Side-chain swaps in an antibody against a DUF1902 domain-containing protein

The target is a DUF1902 domain-containing protein from Alphaproteobacteria.

Target sequence: MKRDSITVQAIWDDEAHVWVASSTDIDGLAVEAETVEQLRIKVVDAISDLIELNGLAFDAREISVHILADHMAKVPNPSF

Starting antibody Fv, numbered sequentially along each chain: VH: QVQLVQSGAEVKKPGASVKVSCKASGYTYTTYEINWVRQAPGQGLEWIGWINPYDGSTKYNEKFKGRVTMTRDTSISTAYMELSRLRSDDTAVYYCATQRSHIGLALHYWGQGTLVTVSS VL: DIQMTQSPSSLSASVGDRVTITCKASQNVYKRLAWFQQKPGKAPKALIYSISNLVSGVPSRFSGSGSGTDFTLTISSLQPEDFATYYCQQYRGLQVTFGQGTKLEIK

Folding the sequences together gives this model.
Amino acid sequence: MKRDSITVQAIWDDEAHVWVASSTDIDGLAVEAETVEQLRIKVVDAISDLIELNGLAFDAREISVHILADHMAKVPNPSF
Amino acid sequence: QVQLVQSGAEVKKPGASVKVSCKASGYTYTTYEINWVRQAPGQGLEWIGWINPYDGSTKYNEKFKGRVTMTRDTSISTAYMELSRLRSDDTAVYYCATQRSHIGLALHYWGQGTLVTVSS
Amino acid sequence: DIQMTQSPSSLSASVGDRVTITCKASQNVYKRLAWFQQKPGKAPKALIYSISNLVSGVPSRFSGSGSGTDFTLTISSLQPEDFATYYCQQYRGLQVTFGQGTKLEIK
């Protein structure tokens, strides 16, 4: 019924050179940062603010935030 | 509860420098960039840059690069913007601003503004 | 740098009118677009972020729409307190550019 955790996706914007956070578990999350470390700090603060602002209810004394960061890199193929 | 309080109005001559302060309260100071925006009389808003109070890193609008320096003192939750080699067209109200935590760099909290007048 | 072009530069309207203001970006801002209201002698006030999300406490007569590079602020039924200057702001990549502003005046 009520969630114990929130999952946040962190996606690298290749053109703007920032990490962008979003989540389908919590509406209104819109933070960016140049590093994943700074993004995590902003995400935790933003989720705390949104829970209070929107009156969201959770069963646990602490709410787990799971931040999934994906970044694809390419290496040259030495056979070409 | 979040407040940004700026230093008072300044009158300067061309060629001088000005340093405006912005004291933040009501939130964890080191989490969010402090932005500086100016507005000349009868004109629009112009972004100058930001400082990240966490590590002191900065990003400046190219128009001001070479004339602007932003610093901070985390022990008193205060950011500073210094603009050098002032010209008459630098006359403006200078604002500091920061985001609300969940709305990105949509600058939600603004200082009261500091009028800087540059005249000979 | 991403440039923002607002139109119109000024607009006269009556209480109760539906008003639209547009903003065009020189390149895609990927939803990092906000709208601001500014009254004389005061700092700007955020109305909308991420194109269409209403800032808490802002009246529901304000709405935002658009995508990519073209954006619209709409006031569905103009109230006396809505006469002000309005700005769009892009904030992609932790860089900020404002539109030049739209002055909304009482007719």

All structures and binding effects described here are computed predictions, not laboratory measurements.

Step 1 makes the swap G93→N in light-chain CDR-L3, where the glycine backbone hydrogen-bonds to target E32. Predicted binding is far weaker, and the starting design remains the running best. The variant has no reliable pose; the loop may need glycine's small size or flexibility here.

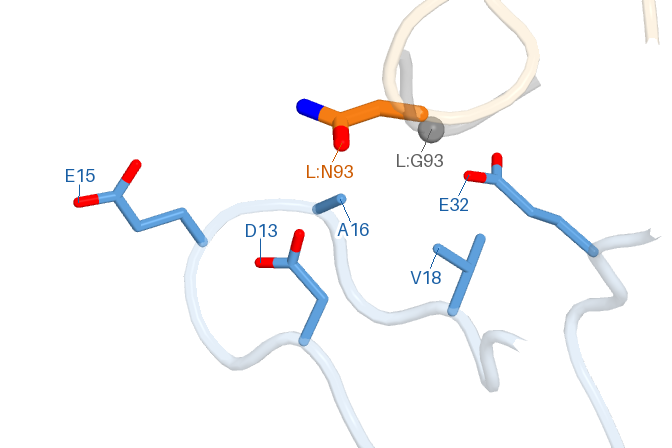
Light-chain G93→N near target V18 and E32, with the old side chain gray, the new one orange and target residues blue. Dashes in these pictures mark polar contacts in a single prediction; only those that persist from model to model count as bonds in the text.

Step 2 combines heavy-chain Y54→T/R100→T with light-chain L94→Y. Y54 hydrogen-bonds to target E37, R100 forms a salt bridge with target D49, and L94 rests against target V18, E32 and A33. The variant is far inferior by the score and is dropped. Its placement is uncertain, so lost polar contacts and crowding by the new ring are both only possibilities.

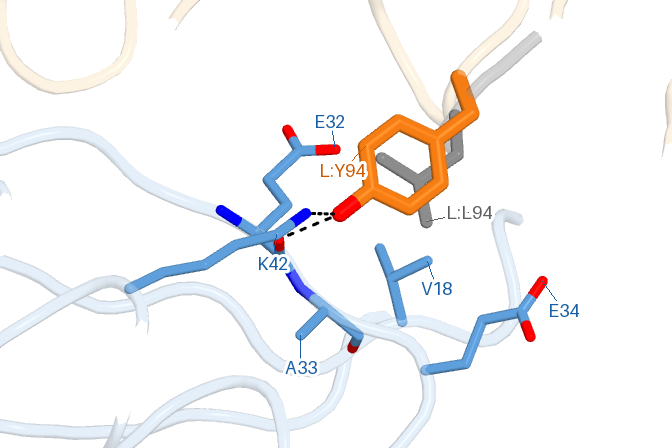
Light-chain L94→Y with target V18, E32 and A33.

Step 3 tries light-chain R32→H/G93→I/L94→M. R32, in CDR-L1, forms salt bridges with target D13 and E32 and touches V20, while G93 and L94 also meet target E32. Predicted binding is weaker, and the starting design stays. No dependable pose emerges to show which swap is responsible.

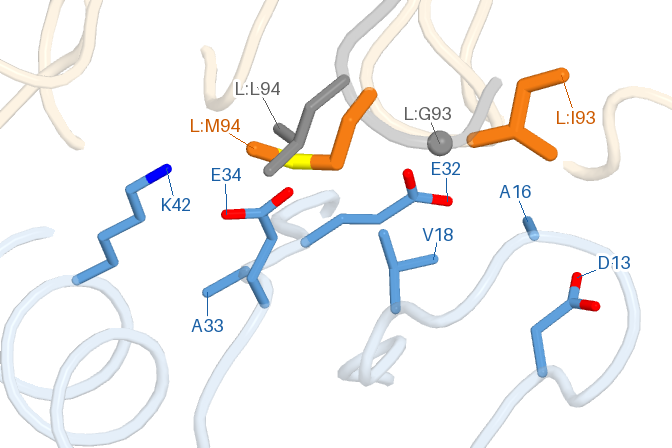
Light-chain G93→I/L94→M with target V18, E32 and A33.

Step 4 makes light-chain R32→F alone, replacing the arginine that pairs with target D13 and E32. The modelled interface improves, and this becomes the running best. The phenylalanine lies against target V20, A30 and E32, while the salt bridges disappear, as does a backbone hydrogen bond between heavy-chain H102 and target A30. This partly nonpolar patch apparently suits a hydrophobic ring better than a charge.

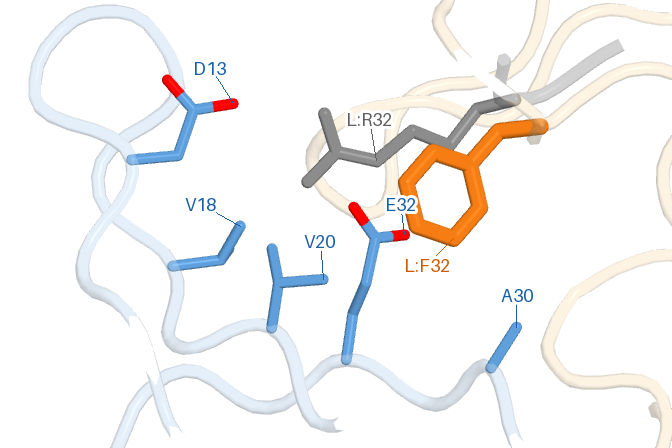
Light-chain R32→F with target D13, V20, A30 and E32.

Step 5 introduces heavy-chain Y54→N/S57→Y/G104→Q. In CDR-H2, Y54 hydrogen-bonds to target E37 and S57 grazes target E34; G104, in CDR-H3, just reaches target A30. Predicted binding is much weaker, so the swaps are discarded. The complex cannot be modelled reliably, though the larger residues at heavy-chain 57 and 104 may lack room.

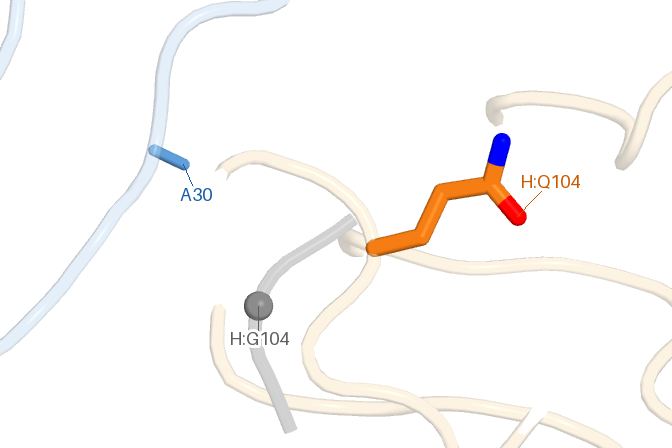
Heavy-chain G104→Q beside target A30, with the variant laid onto the earlier design's pose.

Step 6 joins heavy-chain D55→V to light-chain Y91→H/R92→K/L94→V. D55 and Y91 only brush target Q38 and E32, respectively. R92 forms salt bridges with target D13 and E15, and L94 covers target V18, E32 and A33. By the score, the result is far inferior and is not kept. There is no trustworthy pose, but shortening CDR-L3 residues 92 and 94 could loosen their hold.

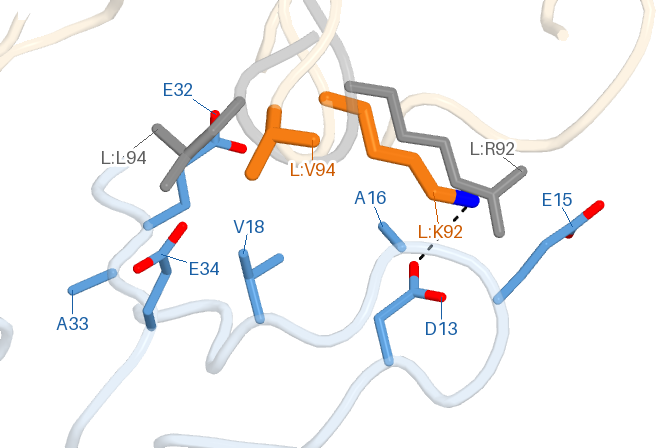
Light-chain R92→K/L94→V with target D13, E15, V18 and E32.

Step 7 tests heavy-chain Y32→F/E33→G/Y54→H with light-chain F32→I. The original heavy-chain residues make polar contacts with target D45, K42 and E37, respectively, and light-chain F32 sits on target V20, A30 and E32. Predicted binding is far weaker, leaving the running best unchanged. The pose is unresolved; removal of the hydroxyls, the carboxylate or the light-chain ring might each contribute.

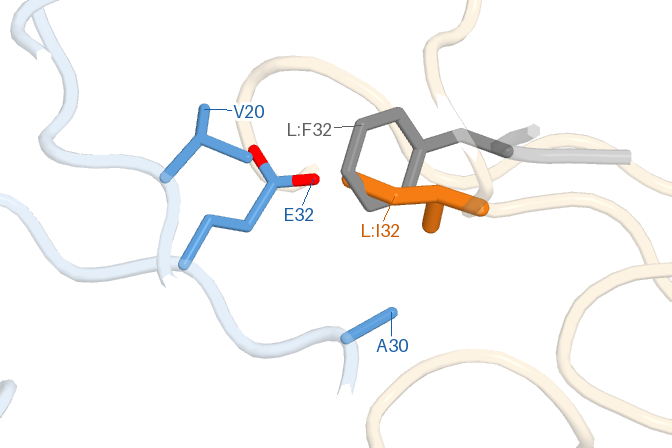
Light-chain F32→I with target V20, A30 and E32.

Step 8 pairs heavy-chain Q99→Y/S101→T with light-chain S50→D/R92→K. Q99 and S50 lightly touch target K42 and A30, respectively. S101 contacts target D45 and hydrogen-bonds to D49, while R92 pairs with target D13 and E15. This variant is greatly inferior by the score and is set aside. No firm pose is available. An added acid may be unwelcome on this acidic surface, and R92→K recurs from step 6, but neither is tested alone.

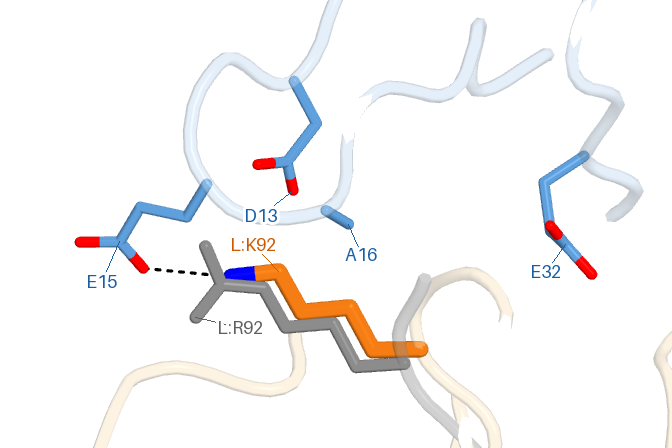
Light-chain R92→K with target D13, E15 and A16.

Step 9 makes light-chain Y91→F, at a CDR-L3 position that only skims target E32. Predicted binding is about the same, and the swap is not adopted. Phenylalanine keeps that marginal contact, with some packing changes elsewhere, which suggests the hydroxyl contributes little.

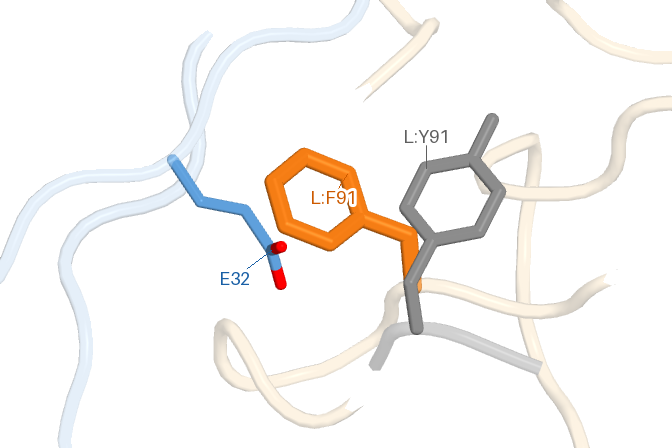
Light-chain Y91→F beside target E32.

Step 10 makes heavy-chain W50→Y in CDR-H2, where tryptophan leans on target E34. The modelled interface holds about level, and the running best retains W50. Tyrosine hydrogen-bonds to the same glutamate, apparently an even trade for the lost packing.

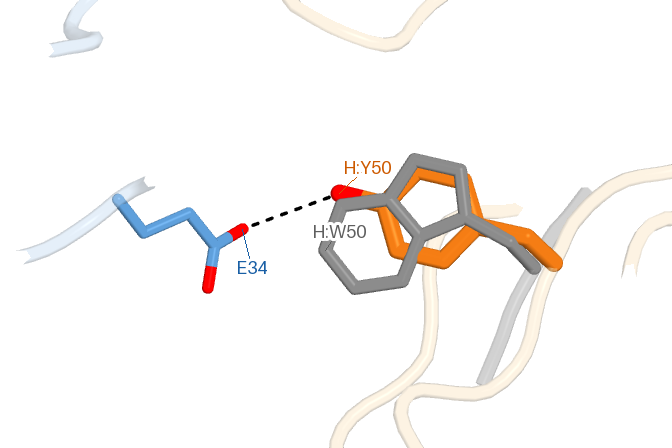
Heavy-chain W50→Y beside target E34.

Step 11 combines heavy-chain H102→Y/A106→T, both in CDR-H3, with light-chain Y91→F. H102 lies against A46 and L50 of the target helix, A106 has no persistent target contact, and Y91 grazes target E32. Predicted binding is far stronger, and all three swaps enter the running best. Y102 meets target K42 and D45, with a backbone hydrogen bond to D45, while T106 stays out of steady contact and F91 remains marginal. Heavy-chain Y32 and S101 gain packing on target D45 and D49, and light-chain Y30 on target D13, although heavy-chain E33 loses its salt bridge to target K42. Since Y91→F alone is neutral, the CDR-H3 swaps probably help seat the loop on the helix, but their shares cannot be separated.

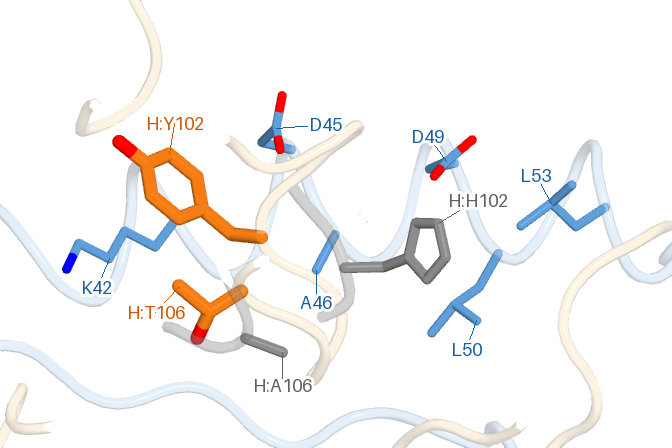
Heavy-chain H102→Y/A106→T with target K42, D45, A46 and L50.

Step 12 introduces light-chain Y30→L/F32→S/R92→Y/L94→K. Y30 hydrogen-bonds to target D13, F32 covers target V20 and A30 through E32, R92 pairs with target D13 and E15, and L94 contacts target V18, E32 and E34. The modelled interface deteriorates, and the swaps are dropped. In a shifted pose, Y92 hydrogen-bonds to target D13, and K94 pairs with target E34 but approaches the like charge of K42. L30 and S32 largely disengage, and heavy-chain R100 loses its salt bridge. The new polar contacts seem not to repay these losses.

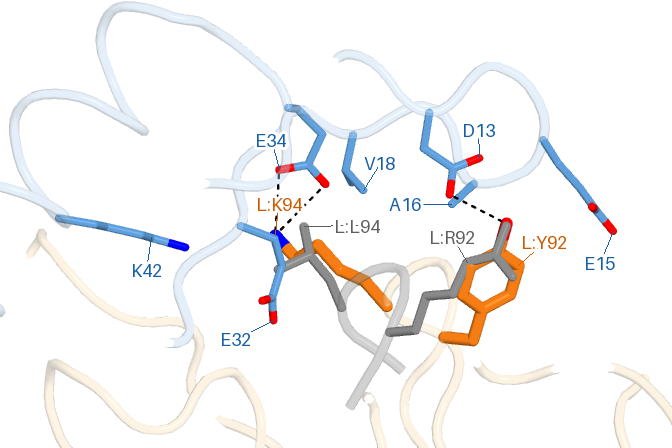
Light-chain R92→Y/L94→K with target D13, E15, E34 and K42.

Step 13 makes heavy-chain L105→G, at a CDR-H3 residue without lasting target contact. The variant is inferior by the score, so leucine stays. Glycine just reaches target A30. Heavy-chain E33 regains its salt bridge, but heavy-chain S101 and Y102 lose contacts with the target helix. The leucine may therefore support the loop's shape indirectly.

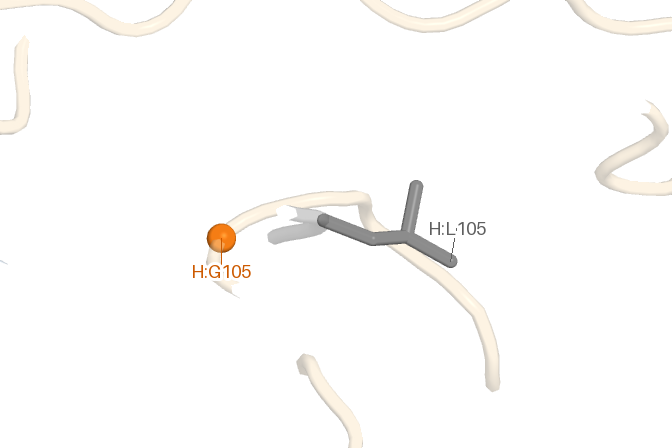
Heavy-chain L105→G, with the old binder laid onto the new pose and no target residue near enough to draw.

Step 14 tests heavy-chain R100→L/I103→R with light-chain K31→Y. R100 pairs with target D49, I103 nestles against target A46, D49 and L50, and K31 brushes target A30. Predicted binding is much weaker, and the running best stands. The pose shifts: Y31 rests on target A30, but L100 and R103 leave the helix, and heavy-chain S101 and Y102 lose contacts there. Removing a salt bridge while putting a charge on a largely nonpolar patch is a plausible cause.

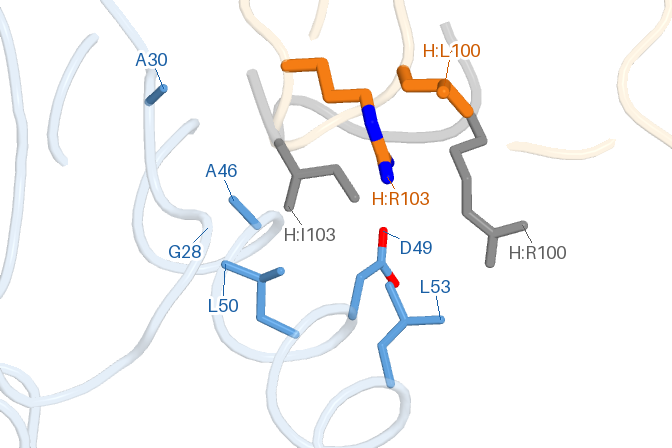
Heavy-chain R100→L/I103→R with target A30, A46, D49 and L50.

Step 15 joins heavy-chain N52→E to light-chain K31→N/N53→Q/Q95→S. N52 and Q95 make no consistent target contact, K31 skims target A30, and N53, in CDR-L2, hydrogen-bonds to target D27. The result is superior by the score and becomes the running best. N31 hydrogen-bonds to the backbone of target L29 and lies against A30, Q53 rests on target D27 and G28, and light-chain R92 adds contact with target A16. E52 and S95 remain uninvolved, so a closer fit to this target loop is the likely reason, although no swap is isolated.

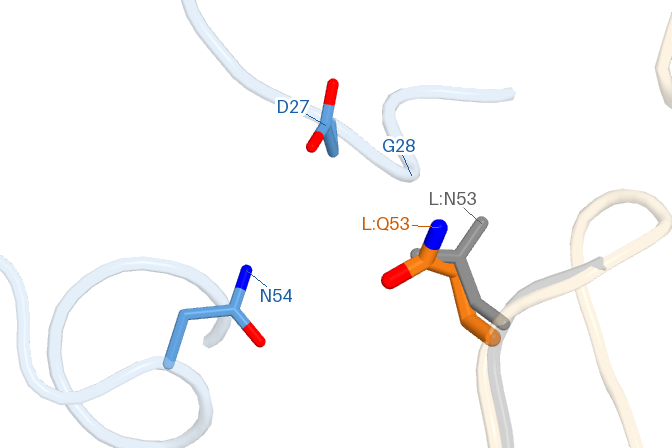
Light-chain N53→Q with target D27, G28 and N54.

Step 16 combines heavy-chain Y102→H with light-chain Q27→R/Y30→F/S50→A. Y102 contacts target K42 and D45, Q27 grazes target E15, and Y30 and S50 hydrogen-bond to target D13 and the G28 backbone, respectively. The modelled interface deteriorates, and the swaps are not kept. H102 preserves the tyrosine's contacts and R27 stays marginal, whereas F30 and A50 lose the hydrogen bonds and F30 hardly reaches the target. The missing light-chain hydroxyls are thus the likeliest explanation.

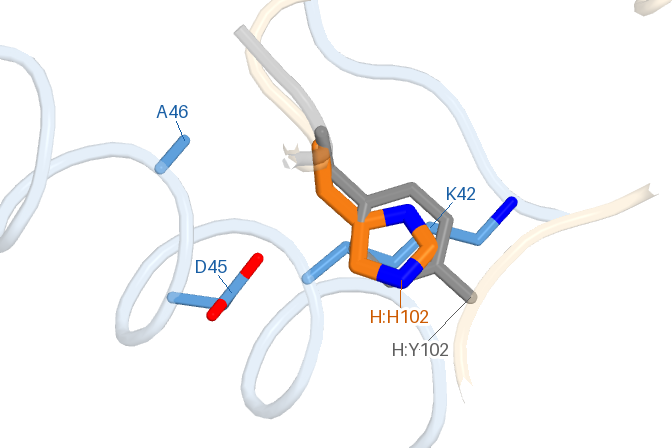
Heavy-chain Y102→H with target K42, D45 and A46.

The best design overall comes from step 15, with predicted binding far stronger than at the start and a confidently modelled interface. It carries heavy-chain N52→E/H102→Y/A106→T and light-chain K31→N/R32→F/N53→Q/Y91→F/Q95→S.

Final sequence: VH: QVQLVQSGAEVKKPGASVKVSCKASGYTYTTYEINWVRQAPGQGLEWIGWIEPYDGSTKYNEKFKGRVTMTRDTSISTAYMELSRLRSDDTAVYYCATQRSYIGLTLHYWGQGTLVTVSS VL: DIQMTQSPSSLSASVGDRVTITCKASQNVYNFLAWFQQKPGKAPKALIYSISQLVSGVPSRFSGSGSGTDFTLTISSLQPEDFATYYCQQFRGLSVTFGQGTKLEIK

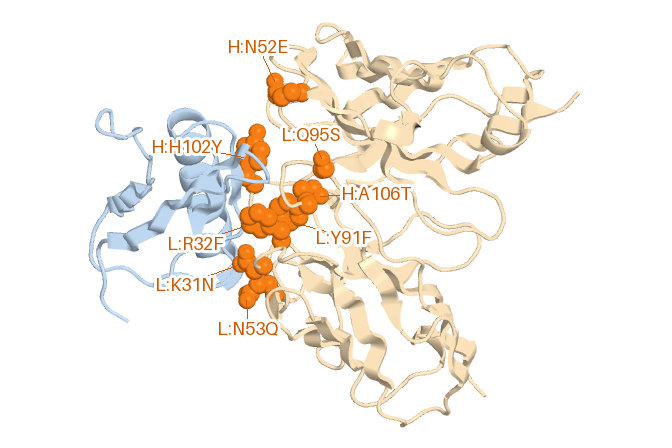
The final complex, with the target pale blue, the binder pale orange and side chains that differ from the start as orange spheres.

Along the target helix from K42 to L50, the predictions favor heavy-chain residues that match its mixed surface: a positive R100 and a small polar S101 for target D49, aromatic Y32 and Y102 by target D45, and a hydrophobic I103 on target A46 and L50. Heavy-chain L105 appears to support this arrangement.

On the light chain, they favor a hydrophobic ring at 32 and glycine at 93, both backed by single swaps. Combined swaps point less directly to R92 for target D13 and E15, L94 on target V18, and neutral hydrogen-bonding side chains at 30, 31 and 50 for target D13 and the backbone of L29 and G28. The predictions argue against enlarging light-chain G93, trimming heavy-chain L105 to glycine and, more tentatively, removing hydrogen-bonded hydroxyls or placing charges at heavy-chain 103 or light-chain 94. Acidic as this site is, its nonpolar patches appear better served by nonpolar side chains than by more positive charge.